Biochemist: The target is a DUF1266 domain containing protein, with this sequence: MSVEARFRADGLLEPDGRVRTTVAYDYGRAVNLARWGLSARYCAPAEAEQAIVYAGALSKSAYRSWEEFSASYALGRVLRFDGESYGPFYEQNVIAHRLLAESEGSPWRHIPWR

The starting design is a 68-residue minibinder: MEDYDAFVIPEPFKDEKGKVSYIIKASIAKEGKLALYEIGKENGKPYTEEEIREKFLEKMKEAEEALR

Folding the sequences together gives this model.
């Protein structure tokens, strides 16, 4: 089963969805670095804000939806850290993705992708 | 609905006992203000799905107030 077929079966992708890039994973690492930098007082809030705005804008350019963005992040992790296995990390990511997609109050439902 | 800029992803993690769970990290920005929050494991115990749903509502309201 291909990665995309598995993701469709698990609800990470729409039936015609594709993940041709994992740049969401790189953008997530940049956002995490900004969060850490703010916490450690290496950057000002405005600098952290700028990083978050840029990562969001780049993500909107690369993906069509919260779901495709999140699937790309999950793939990036599978390829780089999980040895292309669908183990416990992947399983927990699938659960959390579903909760983000479905739950009332989720930021994905309150902040439109576009 | 909103003009927020946001980066919101789930991240799985492994605790010190080797159990894998997840944290949802939200980074939301508007007009020079930030709301950063995480929903997931507190007190060494993961939230149930119902608790996660309740936290979504609570944290979104707090974020909107912080970004006002």

Structural biologist: Every structure and binding outcome here is predicted, not measured.

Biochemist: In the first trial, does the binder swap Glu31Gly do anything to binding at all?

Structural biologist: Not really, it's predicted to be neutral. Either residue in this loop only grazes the target's Glu49, so the side chain probably contributes little. The starting design remains the template, our best so far.

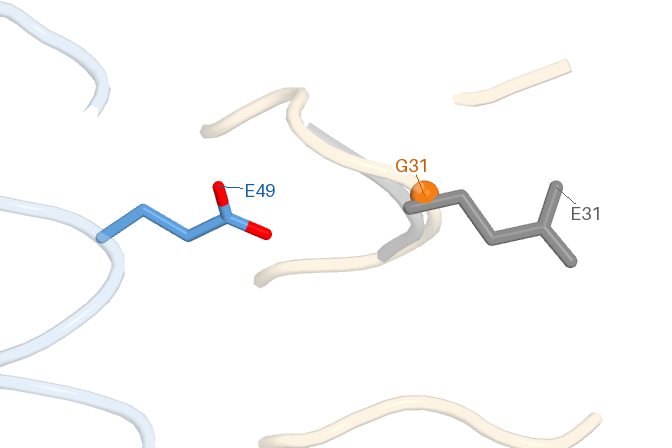
Glu31Gly near target Glu49, with the old side chain gray, the new residue orange and the target blue. Here and below, any dashes link polar atoms that lie close in one sampled model; the text follows the consensus of the predictions, so the two can differ.

Biochemist: Tell me whether Val20Trp affects binding.

Structural biologist: It doesn't appear to in the model, so valine stays. On strand 3, valine rests against target Pro88, Phe89 and Gln92. Tryptophan keeps the first two, and its bulk brings no evident benefit.

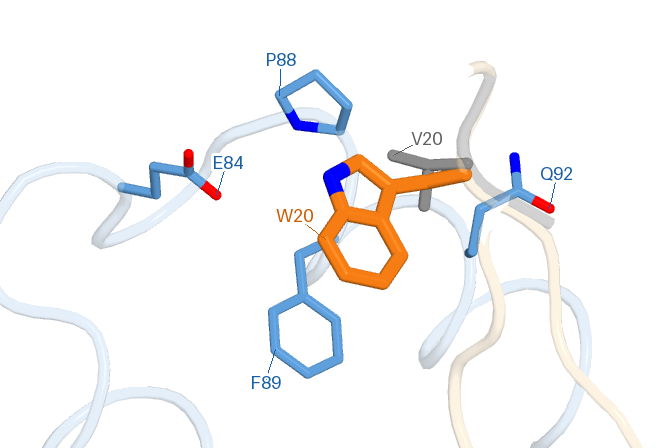
Val20Trp with target Glu84, Pro88, Phe89 and Gln92.

Biochemist: Is Lys14Asp a poorer binder than the template?

Structural biologist: No, it's predicted to be equivalent, and isn't kept. Both side chains on strand 2 meet target Phe89, suggesting that charge matters little here.

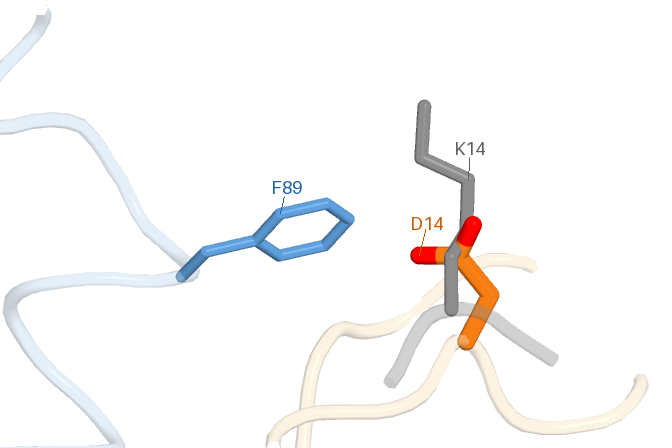
Lys14Asp beside target Phe89.

Biochemist: Does Phe7Tyr do anything to binding?

Structural biologist: Yes, it weakens predicted binding. This strand 1 phenylalanine nestles among target Tyr27, Gly28, Val31, Ala55 and Phe69. Tyrosine hydrogen-bonds to Gly28's backbone and reaches target Gly56, but loses Tyr27 and Ala55. The largely nonpolar pocket probably accommodates the hydroxyl poorly.

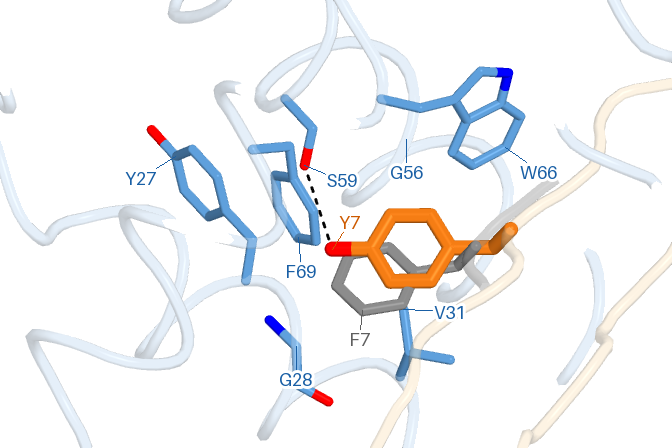
Phe7Tyr among target residues including Tyr27, Gly28, Val31, Gly56 and Phe69.

Biochemist: Tell me whether Tyr22Pro changes how the binder holds the target.

Structural biologist: It seems to: predicted binding improves, and this becomes the template. The loop residue keeps target Gln92, Ile95 and Ala96 while releasing Leu99. Elsewhere, binder Pro10 gains target Asn93 and His97, and binder Glu11 trades a hydrogen bond to target Asn32 for a salt bridge to Arg77, though binder Glu38 loses its bridge to target Arg35. Proline restricts the backbone, which may settle neighboring segments into a better fit.

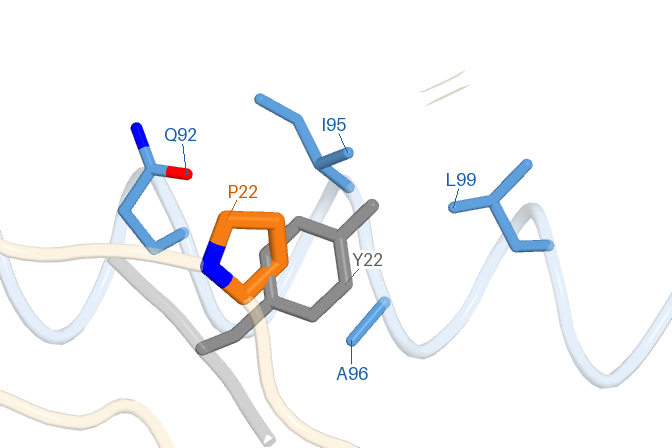
Tyr22Pro with target Gln92, Ile95, Ala96 and Leu99.

Biochemist: Is Glu38Asp a poorer binder than this new template?

Structural biologist: No, the two are modelled as equivalent, so glutamate stays. On strand 5 it only brushes target Arg35, whereas aspartate forms a salt bridge. The cost of shedding water may offset that attraction.

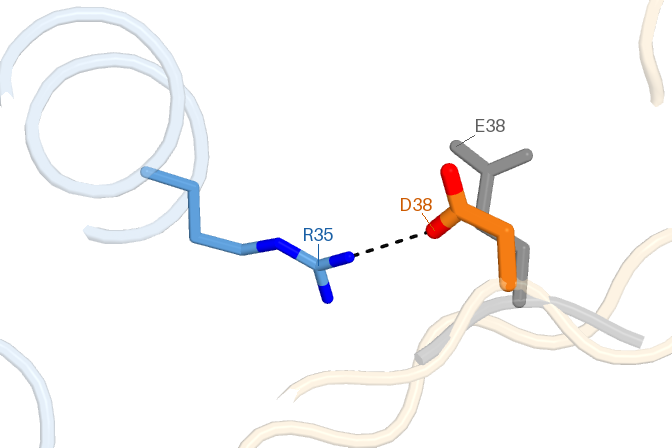
Glu38Asp beside target Arg35.

Biochemist: Does Leu36Asp have any effect?

Structural biologist: Yes, it greatly weakens predicted binding. Leucine, also on strand 5, lies against target Arg35. Aspartate keeps that contact and adds a salt bridge, but binder Val8 loses its backbone hydrogen bond to target Trp108. The new charge pair apparently cannot replace leucine's nonpolar bulk.

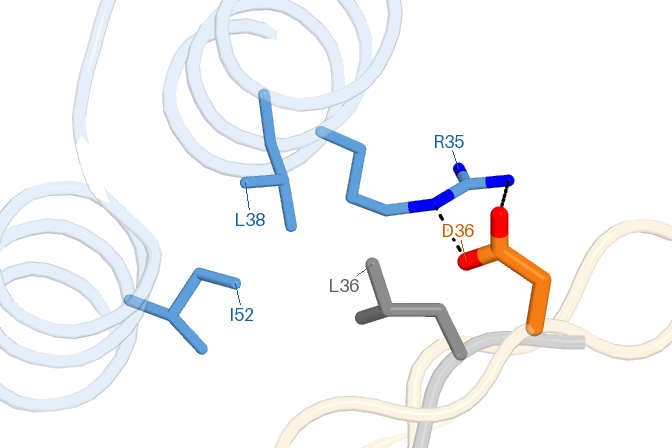
Leu36Asp with target Arg35, Leu38 and Ile52.

Biochemist: Tell me whether Arg53Trp affects binding.

Structural biologist: It seems to: computed binding weakens sharply. This helix residue skims target Leu99 and Ser103 as arginine, and only Leu99 as tryptophan. Those light contacts explain little. The damage may be indirect, since binder Glu49 loses its salt bridge to target Arg98 and binder Phe56 leaves target Ser103.

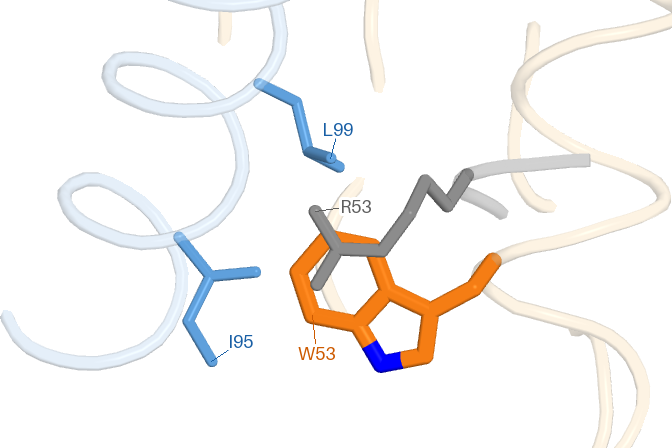
Arg53Trp near target Ile95 and Leu99, with the old binder laid onto the new pose.

Biochemist: Is Val20Phe a poorer binder than the template?

Structural biologist: Yes, it's predicted to be poorer. Phenylalanine keeps target Pro88 and Phe89 and loses Gln92. Tryptophan does the same without penalty on the earlier template, so neither size nor that lost contact alone explains this.

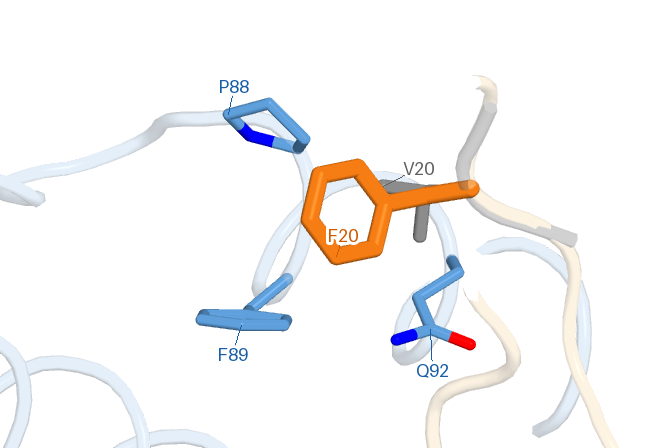
Val20Phe with target Pro88, Phe89 and Gln92.

Biochemist: Does Ser21Phe do anything to binding at all?

Structural biologist: Yes, it strengthens predicted binding, and joins Pro22 in the template. Both residues at this strand 3 position make only glancing contact with target Gln92, so the contacts don't explain the gain.

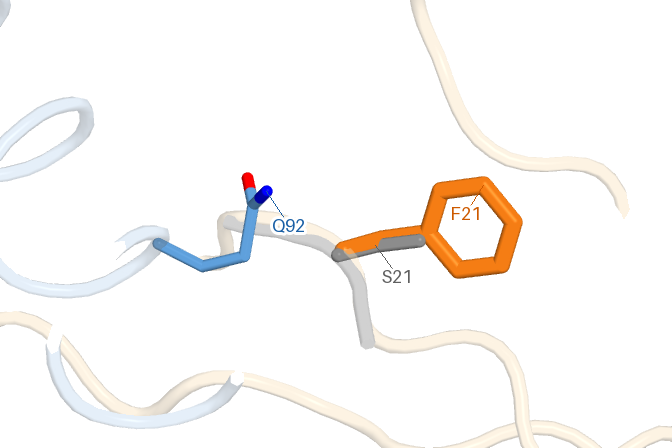
Ser21Phe near target Gln92.

Biochemist: Tell me whether Ser27Ala makes a difference.

Structural biologist: It seems to: modelled binding is far weaker. Serine on strand 4 touches target Ile52 and hydrogen-bonds to Arg35. Alanine keeps the packing but loses the bond, which suggests the hydroxyl is important.

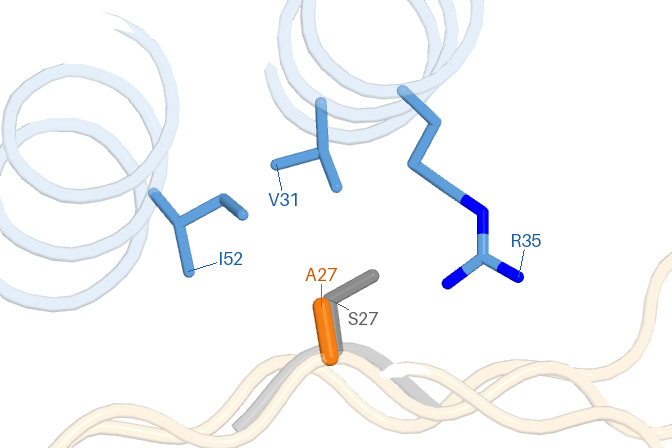
Ser27Ala with target Val31, Arg35 and Ile52.

Biochemist: Is the Gly32Ala variant a poorer binder?

Structural biologist: Yes, far poorer by prediction. This loop glycine makes a backbone hydrogen bond to target Glu49. The variant can't be placed reliably on the target, so its contacts are unknown. Perhaps the loop needs backbone angles that only glycine adopts easily.

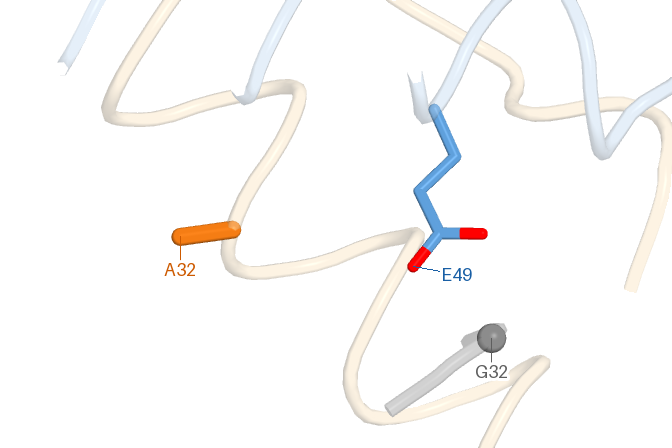
Gly32Ala near target Glu49, with the variant laid onto the earlier design's pose.

Biochemist: Does Pro10Ala change binding at all?

Structural biologist: Not really, it's computed to be neutral, and proline stays. From strand 1, proline meets target Asn93, Ala96, His97 and Leu100. Alanine reaches only the first two, which appears sufficient.

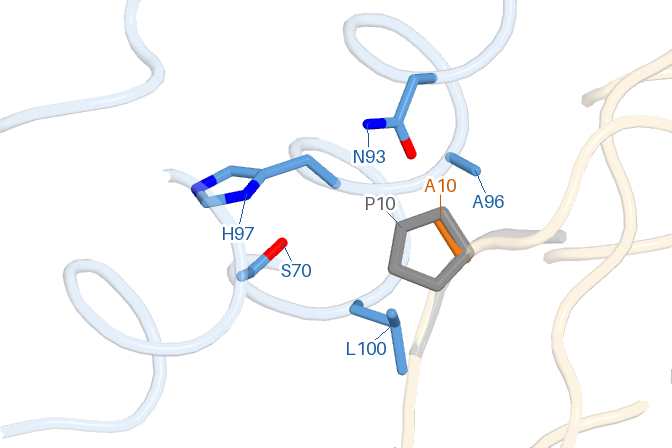
Pro10Ala with target Ser70, Asn93, Ala96, His97 and Leu100.

Biochemist: Tell me whether Asp5Trp affects binding.

Structural biologist: It seems to: predicted binding weakens. Aspartate on strand 1 touches target Val53, and tryptophan also covers Gly56, Ala57 and Lys60. Meanwhile, binder Pro22 loses target Ala96, so the added coverage may come at the expense of fit elsewhere.

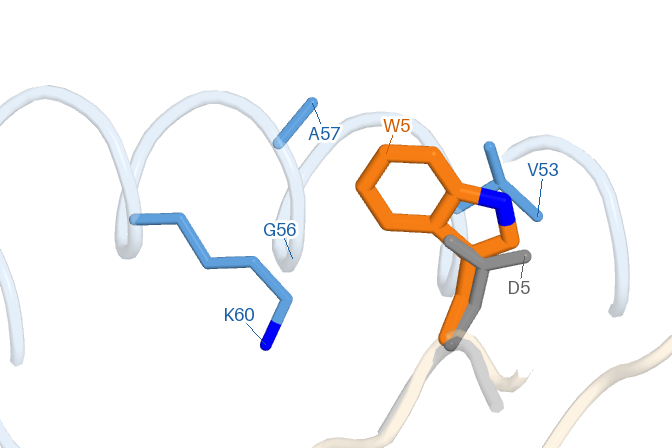
Asp5Trp with target Val53, Gly56, Ala57 and Lys60.

Biochemist: Is Glu11Leu a poorer binder than the template?

Structural biologist: Yes, it's expected to be much poorer. This loop glutamate lies against target Tyr73, hydrogen-bonds to it and pairs with Arg77. The variant has no trustworthy bound structure, but leucine's side chain can make neither polar interaction, which probably explains the loss.

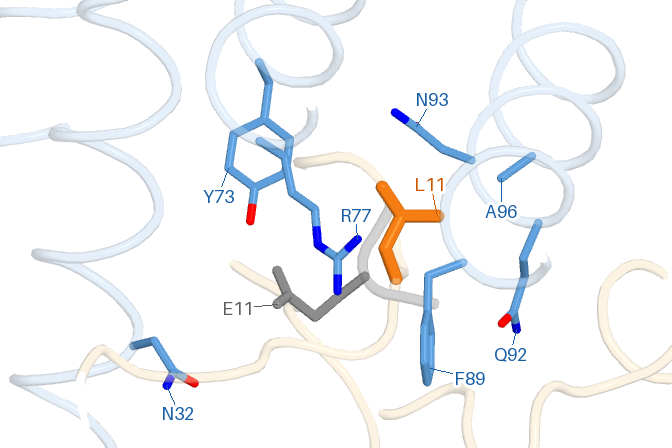
Glu11Leu among target residues including Asn32, Tyr73, Arg77 and Phe89.

Biochemist: Does Pro10Phe do anything to binding?

Structural biologist: Yes, it weakens predicted binding severely. Compared with proline, phenylalanine loses target His97 and gains packing and a backbone hydrogen bond with Tyr73. Binder Val8 loses its backbone bond to target Trp108, and binder Pro12 leaves target Gln92 and Asn93. Since alanine is tolerated, the ring probably pushes the strand out of place.

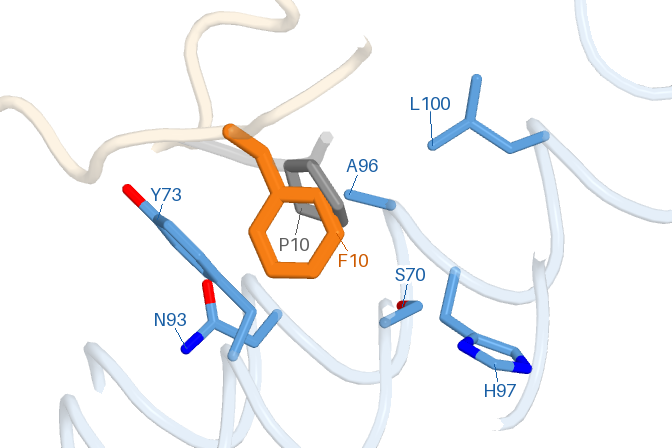
Pro10Phe among target residues including Tyr73, Asn93, Ala96, His97 and Leu100.

Biochemist: Tell me whether Ser27Thr affects binding.

Structural biologist: It seems to: computed binding weakens, though less than with alanine. Threonine keeps serine's contacts with target Arg35 and Ile52, including the hydrogen bond, and adds Val31. However, binder Phe7 shifts away from target Tyr27 and Gly28, so the extra methyl may crowd that pocket.

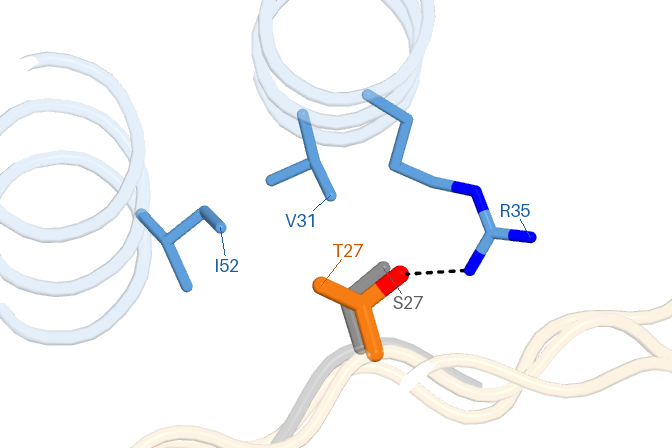
Ser27Thr with target Val31, Arg35 and Ile52.

Biochemist: Which design is best overall?

Structural biologist: The template carrying Tyr22Pro and Ser21Phe, which has a confidently modelled interface and is predicted to bind far better than the start: MEDYDAFVIPEPFKDEKGKVFPIIKASIAKEGKLALYEIGKENGKPYTEEEIREKFLEKMKEAEEALR

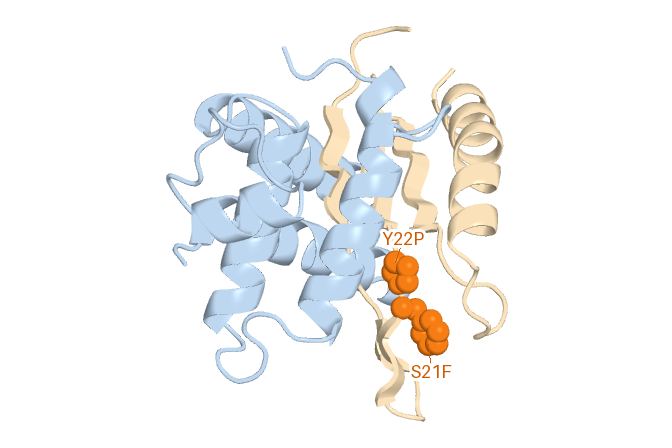
The final complex, with the target pale blue, the binder pale orange, and the Ser21Phe and Tyr22Pro side chains as orange spheres.

Biochemist: So what does this target want from a binder?

Structural biologist: The predictions favor a nonpolar strand laid against the target's helices: phenylalanine at binder position 7, then Val8 with its backbone bonded to target Trp108, Ile9, and a compact proline or alanine at 10. Binder Phe56 adds broad packing around target Leu99 and Pro107, though no trial tests it.

They also favor specific polar anchors: glutamate at 11 for target Tyr73 and Arg77, serine at 27 for target Arg35, and glycine at 32 for the backbone bond to target Glu49. Leucine at 36 and proline at 22 are preferred, as is phenylalanine at 21, for unclear reasons.

On the binder, they disfavor tryptophan at 5 or 53, phenylalanine at 10 or 20, tyrosine at 7, leucine at 11, aspartate at 36, and even small changes at 27 or 32. An added contact or salt bridge is no guarantee of better predicted binding, especially when existing contacts slip.